# Reading a Charged Patch on an EIIB Domain, Swap by Swap

An arginine stood out in the patch of target surface studied here: a long, positively charged side chain on a strand, with a second arginine close by and a run of threonines alongside. Any binder settling there had to answer that charge while also covering greasier ground at the patch's edge.

The target was the PTS transporter subunit EIIB from Bacillales, possibly one domain of a longer protein. EIIB domains help pass phosphate to sugars as bacteria take them up. The binder was a minibinder of 90 residues. Every structure and every outcome described below was computed; nothing was measured in a laboratory.

Target sequence: KKGGTASSEQPKSTVNEYDDKAAYYLKGLGSKENIKDVTNCTTRLRLTVNDESKVQDSSYFTHNQMAHGLVKSGKSVQVVVGMSVSQVREAFEHLVYEEER

Starting binder sequence: QEKYKKRKLPMYIPGEPDYPPVEYEVTDEEARIFNSQRKALKNNDLKAAEKAERQMRKAYKKDPESEDVQNLYWAMEDAVLILKKLRAQQ

Backbone model:
């Protein structure tokens, strides 16, 4: 048997749901330069932003079921993600803190 | 006298798949309140779910330094939010 190597699975469709949500949220939060701190609780991504005027309103975040809601008080912003929040946070932190290579 | 104990609480969020239980350090009372909300949510009983949420809010206010109680309360608040939205879609 001659081994034709399928060197990799088609990665074009490996876009992770968590990556999509993280990128969408980051855009609505004013991009990575606006992010001061990131953490999470059981269902919410919890952020502190530098400039609250760059944060989109709740309808942006709930569009197309991307999030369940948004809770905002001054520079404190919480995106209601649901039980996948840990996975979304991991993707979000990669976008905010890691340099592209 | 209420003591925090490590417990695994089965989380239920309306409209989401089942998730593994989450460990919280909470009192017997707080666990009972949470369990009552889970039952209410599964029965589509919004008033009972809201009552449990208010009870947990009081527990949270008694010890606002407990991260586990705060996290549990926020999860309960979010579950009510989600149930309201699902009911409004009917």
């Amino acid at each position: 048997k001659k081994g034709g190597t399928a060197s990799s699975e088609q990665p074009k469709s490996t876009v992770n749901e968590y990556d999509d949500k993280a990128a969408y949220y980051l855009k609505g939060l004013g991009s990575k330069e606006n992010i001061k701190d990131v953490t999470n609780c059981t269902t919410r991504l919890r952020l502190t932003v530098n400039d609250e005027s760059k944060v989109q309103d709740s309808s942006y975040f709930t569009h197309n079921q991307m999030a369940h809601g948004l809770v905002k008080s001054g520079k404190s912003v919480q995106v209601v993600v649901g039980m996948s929040v840990s996975q979304v946070r991991e993707a979000f932190e990669h976008l905010v803190y890691e340099e592209e290579r | 006298q209420e003591k925090y104990k490590k417990r695994k609480l089965p989380m239920y969020i309306p409209g989401e798949p089942d998730y593994p239980p989450v460990e919280y350090e909470v009192t017997d009372e707080e666990a009972r309140i949470f369990n009552s909300q889970r039952k209410a949510l599964k029965n589509n009983d919004l008033k009972a779910a809201e009552k449990a949420e208010r009870q947990m809010r009081k527990a949270y206010k008694k010890d606002p330094e407990s991260e586990d109680v705060q996290n549990l309360y926020w999860a309960m608040e979010d579950a009510v939010l989600i149930l309201k939205k699902l009911r409004a879609q009917q």

The distinctive arginine was the target's Arg44. In the starting model, two acidic residues on the binder's third helix, Glu77 and Asp78, formed salt bridges with it. Asp78 also hydrogen-bonded to the target's Thr43, and the binder's Trp74 lay against Cys41, Arg44 and Arg46. Further along the helix, Ile82 and Lys85 met the target's His68. A binder loop supplied Met11, Ile13 and Tyr19, all gathered around the target's Met83, while Glu16 hydrogen-bonded to His68 and to the backbone of Met83.

Each step below tested one swap on the incumbent, the best design so far. The reader may like to guess from each heading before reading on.

## Step 1: N71D

Replacing Asn71 on the binder's third helix with aspartate brought a plain predicted gain, and the new design became the incumbent. Asn71 had only packed against the target's Cys41. Asp71 instead hydrogen-bonded to Thr42, both to its side chain and to its backbone, and packed on it, while the binder's Ala75 lost its own contact there. The likely reason is that a charged carboxylate made a stronger hydrogen-bonding partner than a neutral amide.

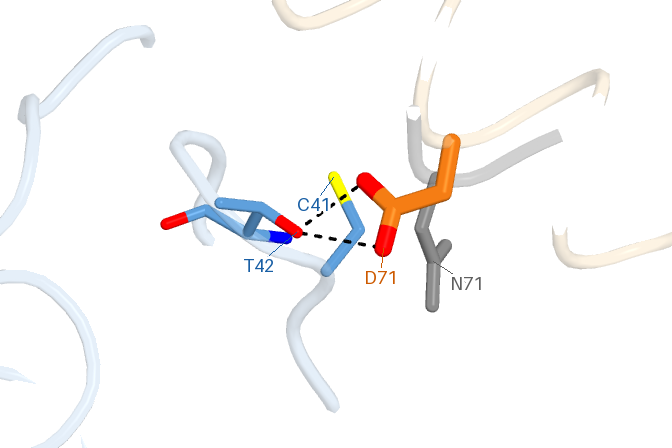
Close-up of N71D near the target's Cys41 and Thr42, with the old side chain in gray, the new one in orange and target residues in blue. The close-ups each come from a single predicted structure, whose polar contacts are dashed; the description keeps to bonds found in a majority of the models.

## Step 2: I82V

Trimming Ile82 to valine gave a large predicted loss, so the incumbent stayed. Ile82 sat on the third helix and packed against the target's His68. With valine, the model found no placement it could trust, so there were no new contacts to read. Valine is slightly smaller, and may have filled the space beside the histidine less well.

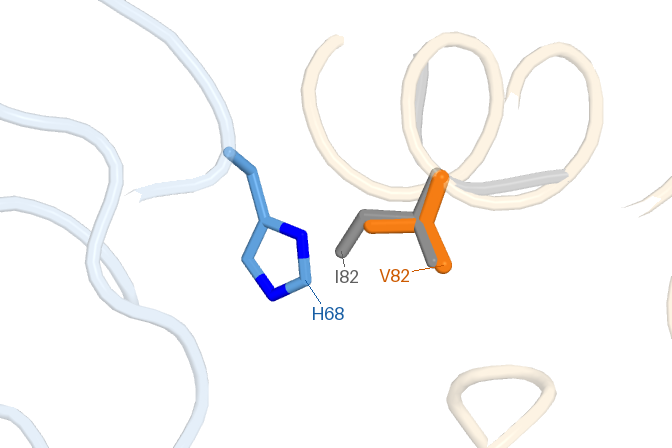
Close-up of I82V near the target's His68, with the variant laid onto the earlier design's pose.

## Step 3: W74E

Exchanging Trp74 for glutamate produced no clear predicted gain or loss, and the incumbent was kept. The tryptophan had covered the target's Cys41, Arg44 and Arg46 with its broad aromatic face. Glu74 still touched Cys41 and Arg44 and formed a salt bridge with Arg46, but Asp71 lost all its contacts with Thr42. The new charge pairing may have roughly offset what was given up.

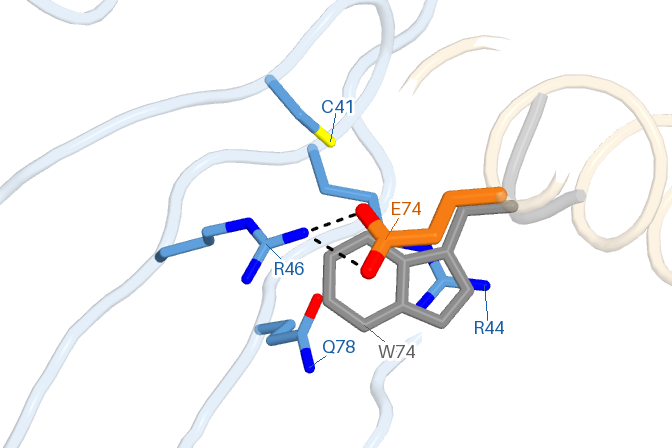
Close-up of W74E near the target's Cys41, Arg44, Arg46 and Gln78.

## Step 4: D78N

Turning Asp78 into asparagine led to a large predicted loss; the incumbent was unchanged. Asp78 had been the busiest residue on the helix, bridging to the target's Arg44, hydrogen-bonding to Thr43 and packing on Thr43, Arg44 and Val80. Asparagine is nearly the same size but neutral, and the binder no longer settled reliably in the model. Losing the charge that faced Arg44 is the simplest explanation.

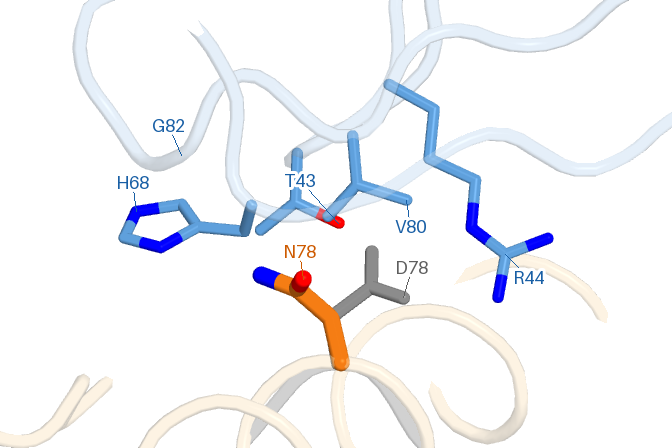
Close-up of D78N near the target's Thr43, Arg44, His68, Val80 and Gly82, with the variant laid onto the earlier design's pose.

## Step 5: E77P

Putting proline in place of Glu77 caused a large predicted loss, leaving the incumbent as it was. Glu77, on the third helix, had one job at the interface: a salt bridge with the target's Arg44. Proline cannot carry that charge and also tends to disrupt helices, so either effect could explain why the modelled pose became unreliable.

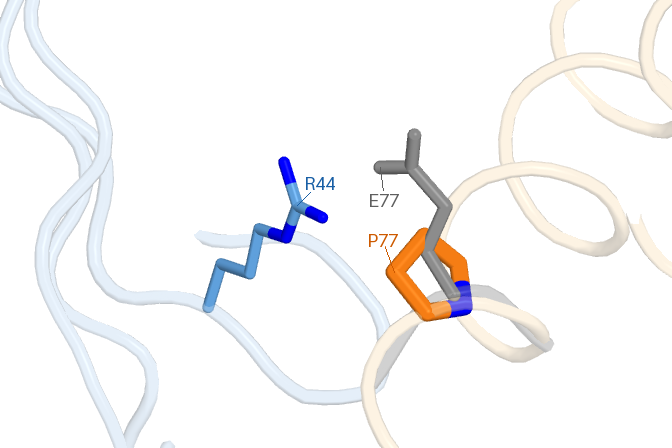
Close-up of E77P near the target's Arg44, with the variant laid onto the earlier design's pose.

## Step 6: E77K

Lysine at position 77 also meant a large predicted loss, and the incumbent held its place. This swap kept a long, helix-friendly side chain but reversed its charge. Where glutamate had paired with the target's Arg44, lysine would probably have repelled it, and no dependable pose emerged.

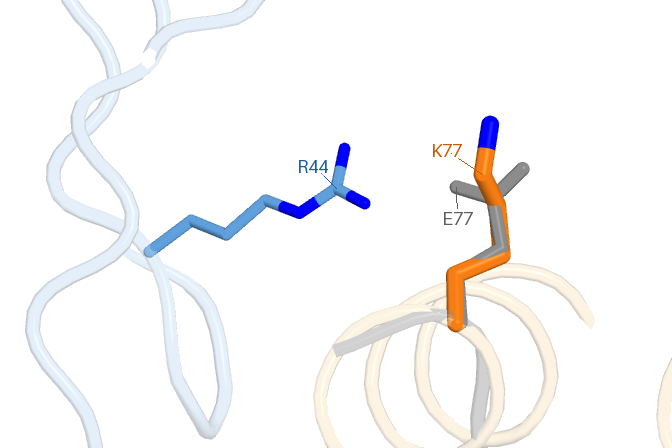
Close-up of E77K near the target's Arg44, with the variant laid onto the earlier design's pose.

## Step 7: E16L

Leucine in place of Glu16 gave a plain predicted loss, so the incumbent carried on. Glu16 lay in the binder's loop, hydrogen-bonded to the target's His68 and to the backbone of Met83. Leu16 made no lasting contact with the target, though Ala75 regained its packing on Thr42. A greasy side chain could not replace the hydrogen bonds, which probably accounts for the loss.

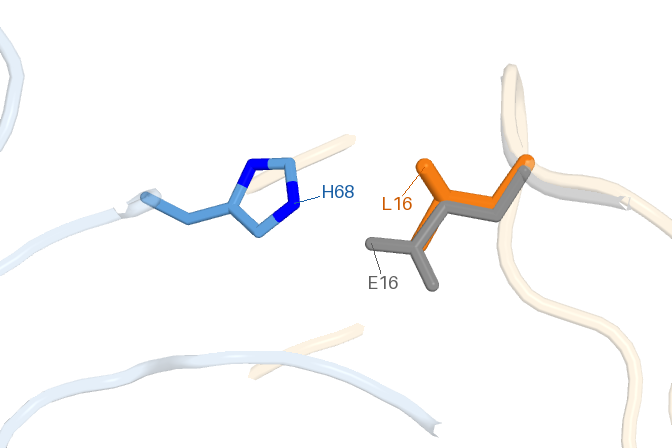
Close-up of E16L near the target's His68, with the old binder laid onto the new pose.

## Step 8: I82Y

Enlarging Ile82 to tyrosine resulted in a large predicted loss; the incumbent remained. The isoleucine had rested against the target's His68. Tyrosine is aromatic, but much bulkier and partly polar, and the model could not place the binder with confidence. The space here was probably too tight for the larger ring.

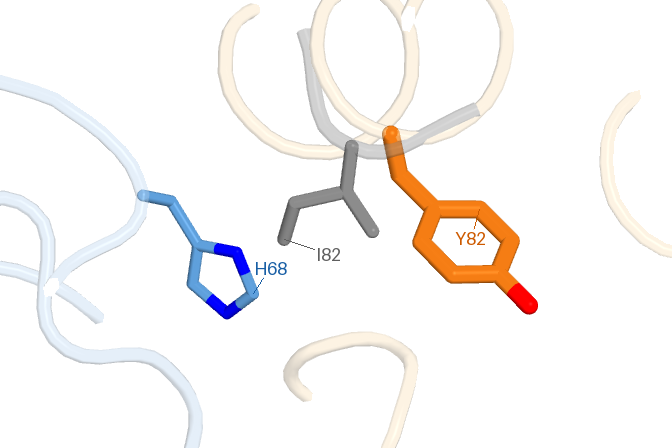
Close-up of I82Y near the target's His68, with the variant laid onto the earlier design's pose.

## Step 9: D71T

Swapping the newly gained Asp71 for threonine brought a large predicted loss, and the incumbent kept its aspartate. Asp71 had hydrogen-bonded to the target's Thr42 through both side chain and backbone, and packed on it. Threonine can hydrogen-bond too, but it is uncharged, and the predicted pose was no longer trustworthy. The missing charge may be why.

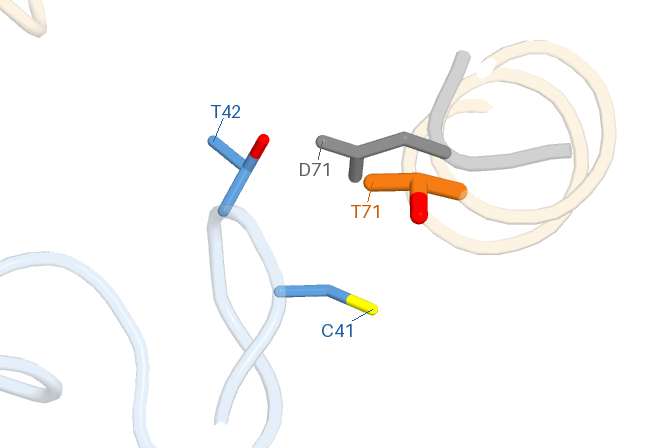
Close-up of D71T near the target's Cys41 and Thr42.

## Step 10: E77Y

Tyrosine at position 77 yielded a large predicted loss, and the incumbent went forward unaltered. The salt bridge from Glu77 to the target's Arg44 was again what stood to be lost. An aromatic ring can sometimes lie well against an arginine, but here the modelled complex did not hold together convincingly, perhaps because the ring offered no full negative charge.

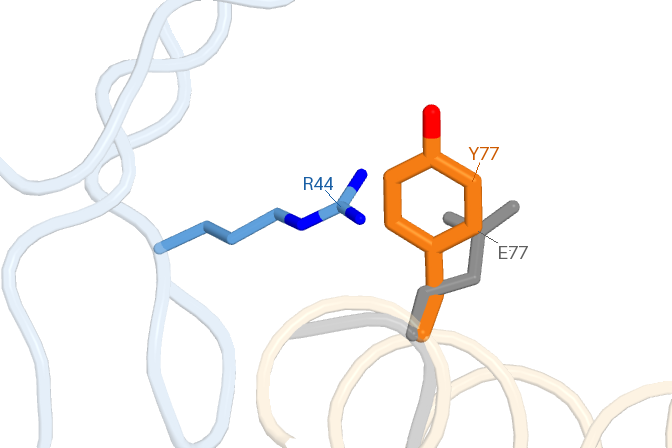
Close-up of E77Y near the target's Arg44, with the variant laid onto the earlier design's pose.

## Step 11: E16Y

Changing Glu16 to tyrosine gave a plain predicted loss, so the incumbent stood. Tyr16 packed on the target's Gly82 and Met83, but the glutamate's hydrogen bonds to His68 and the Met83 backbone were gone. Elsewhere, Ile13 reached Thr42, Leu81 reached Val80 and Lys85 packed on His68, while Met11 left Met83 and Asp71 gave up its hydrogen bonds to Thr42. The added packing apparently did not make up for the lost polar contacts.

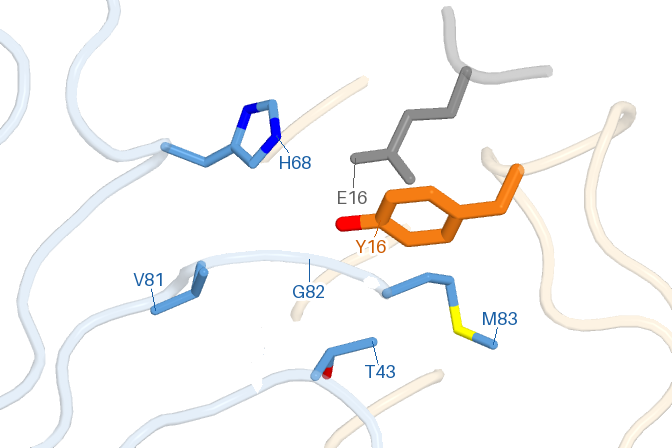
Close-up of E16Y near the target's Thr43, His68, Val81, Gly82 and Met83, with the old binder laid onto the new pose.

## Step 12: D71E

Lengthening Asp71 to glutamate caused a large predicted loss, and the incumbent was retained. This swap preserved the negative charge and added only one carbon. Even so, the model lost its firm placement against the target's Thr42. Charge alone was evidently not enough; the shorter side chain probably suited the space better.

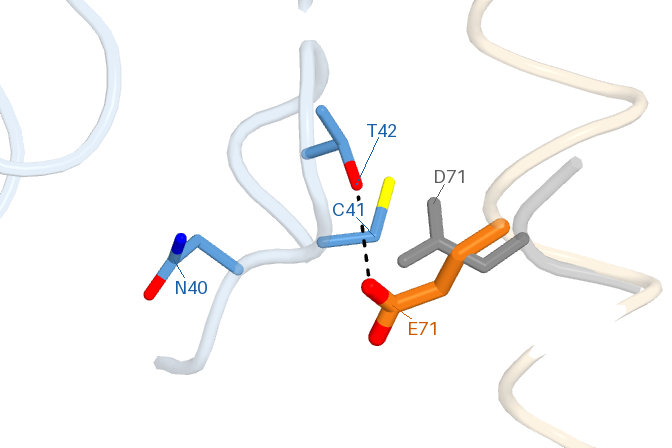
Close-up of D71E near the target's Asn40, Cys41 and Thr42.

## Step 13: D78S

Serine at position 78 led to a large predicted loss, with no change of incumbent. Asp78 had joined a salt bridge to the target's Arg44 with a hydrogen bond to Thr43. Serine is smaller and neutral, so it could not have kept the salt bridge, and the predicted binding pose became uncertain.

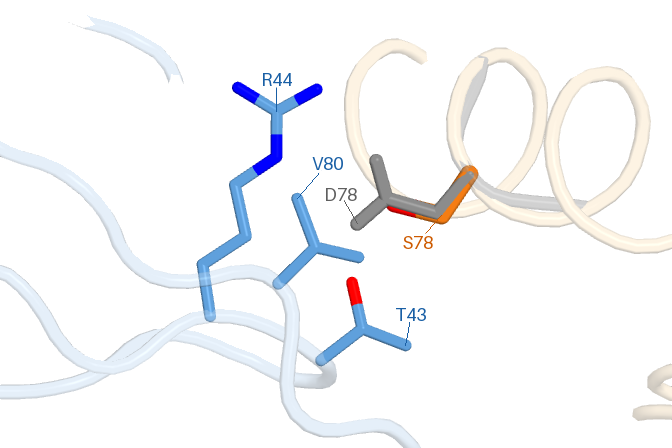
Close-up of D78S near the target's Thr43, Arg44 and Val80, with the variant laid onto the earlier design's pose.

## Step 14: D78E

Extending Asp78 to glutamate also gave a large predicted loss, and the incumbent persisted. Here the charge that had paired with the target's Arg44 was kept, yet the binder still found no settled position. The extra length was probably hard to fit among Thr43, Arg44 and Val80, which the aspartate had packed against closely.

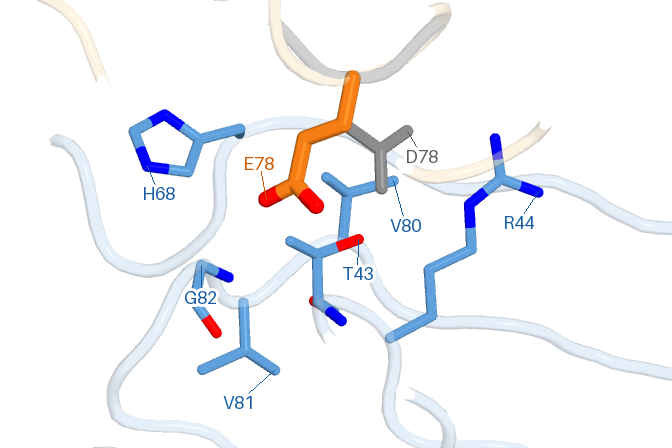
Close-up of D78E near the target's Thr43, Arg44, His68, Val80, Val81 and Gly82, with the variant laid onto the earlier design's pose.

## Step 15: I82Q

Glutamine in place of Ile82 produced a large predicted loss, so the incumbent was left alone. Glutamine is flexible and polar, where isoleucine had offered a greasy, branched surface to the target's His68. No clear pose came out of the model, possibly because burying a polar group there was costly.

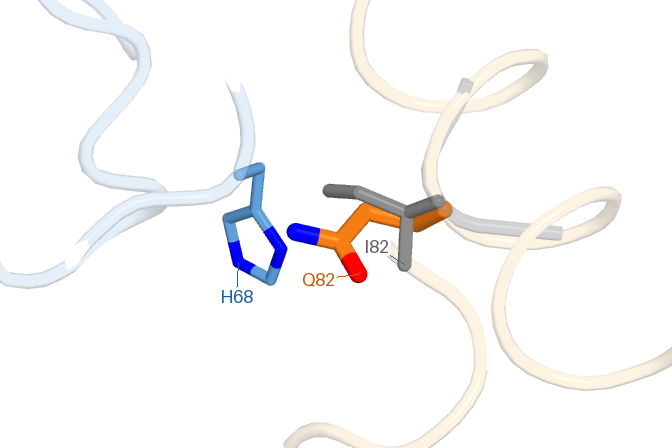
Close-up of I82Q near the target's His68, with the variant laid onto the earlier design's pose.

## Step 16: D78Q

Glutamine at position 78 meant a large predicted loss, and the incumbent endured. This swap made the side chain longer and removed its charge at once. Neither the salt bridge to the target's Arg44 nor the snug fit of aspartate was likely to survive, and the model gave no reliable arrangement.

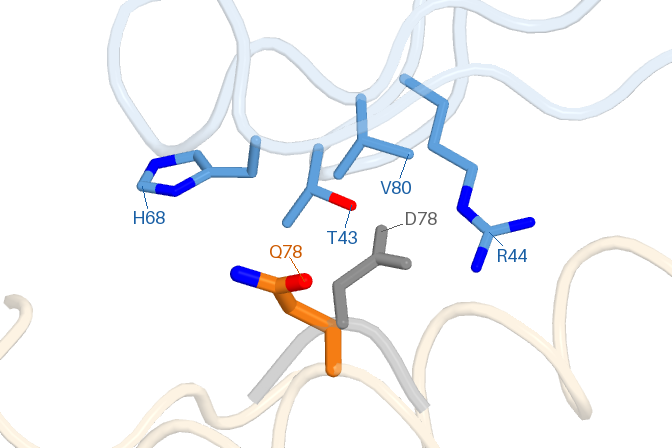
Close-up of D78Q near the target's Thr43, Arg44, His68 and Val80.

## Step 17: E77R

Arginine for Glu77 resulted in a large predicted loss; the incumbent continued. As with lysine, a positive side chain now faced the target's Arg44 where a negative one had bridged to it. Repulsion between like charges is the likely reason that no convincing pose appeared.

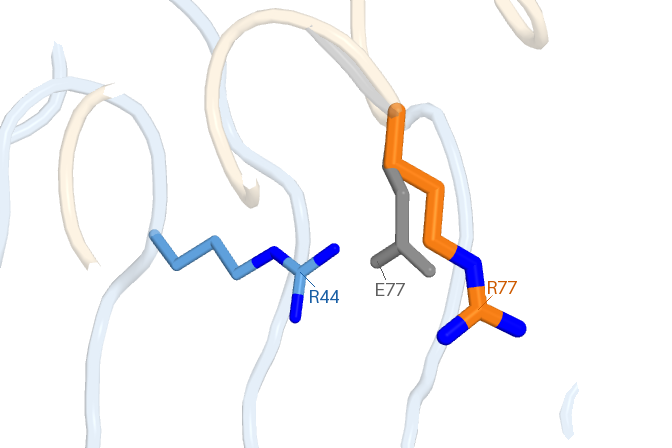
Close-up of E77R near the target's Arg44, with the variant laid onto the earlier design's pose.

## Step 18: Y19I

Replacing Tyr19 with isoleucine brought a large predicted gain, and this design became the incumbent. Residue 19 sat in the binder's loop and packed on the target's Met83 both before and after, so the contacts do not explain the size of the gain. Isoleucine is smaller and wholly nonpolar, which may have suited the greasy methionine better than a ring bearing a hydroxyl.

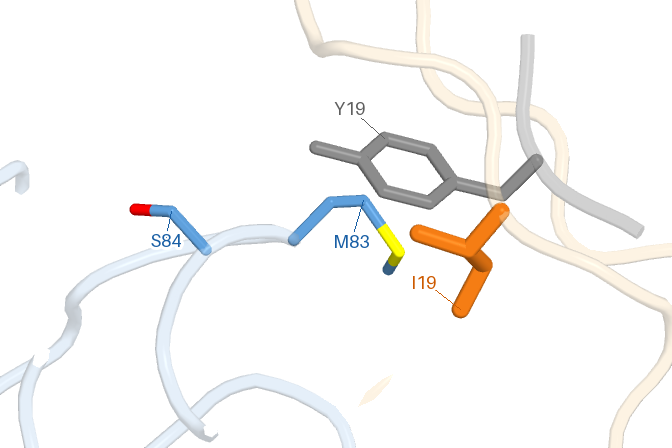
Close-up of Y19I near the target's Met83 and Ser84.

## Step 19: I82Q

Glutamine at position 82, tried now beside Ile19, gave a large predicted loss, and the incumbent survived. Ile82 still packed on the target's His68 in this background, and glutamine again left the model without a dependable pose. The earlier inference, that a polar side chain fitted poorly here, applied equally well.

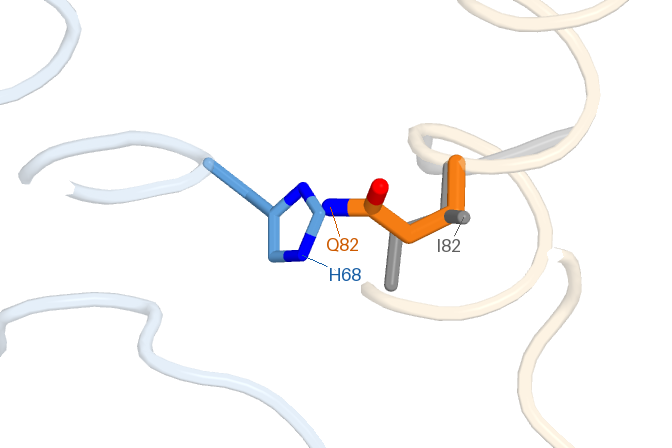
Close-up of I82Q near the target's His68, with the variant laid onto the earlier design's pose.

## The resulting design

The overall best was the design from step 18, carrying N71D and Y19I. It showed a large predicted gain over the start, and its modelled interface was confident.

Final binder sequence: QEKYKKRKLPMYIPGEPDIPPVEYEVTDEEARIFNSQRKALKNNDLKAAEKAERQMRKAYKKDPESEDVQDLYWAMEDAVLILKKLRAQQ

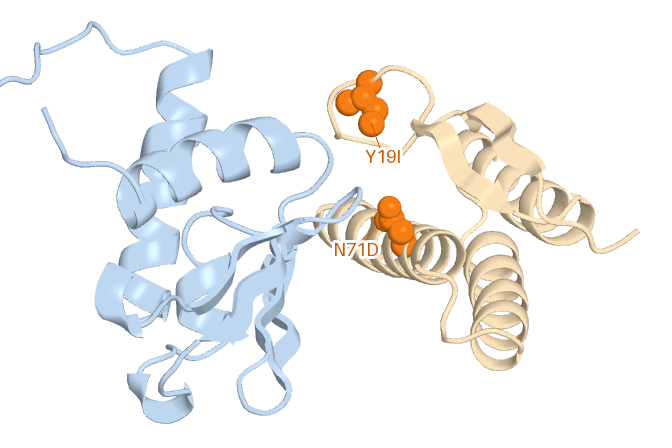
The whole final complex, with the target in pale blue, the binder in pale orange and the side chains that differ from the start as orange spheres.

## What this target wants from a binder

The predictions favored a third helix with acidic residues facing the target's Arg44 and Thr42. Position 77 needed a negative charge: neutral, positive and proline replacements all failed in the model, although proline may also have harmed the helix. Positions 71 and 78 were stricter. Both favored aspartate, since neutral side chains did worse and glutamate, with the same charge, was too long or otherwise unsuited.

Beside the target's His68, position 82 favored isoleucine over smaller, bulkier or polar choices. Position 74 was more forgiving, as tryptophan and glutamate came out about level by different routes.

In the loop, position 16 favored glutamate, whose hydrogen bonds to His68 and the Met83 backbone were not matched by greasy or aromatic packing. Position 19, against Met83, favored isoleucine over tyrosine, though only that one replacement was tried and its contacts left the size of the gain unexplained.

The main things to avoid, then, were positive charge opposite Arg44, longer acids where aspartate already fitted, and any change of size or polarity at Ile82. These remain lessons about predicted binding, and only experiments could show whether the design binds.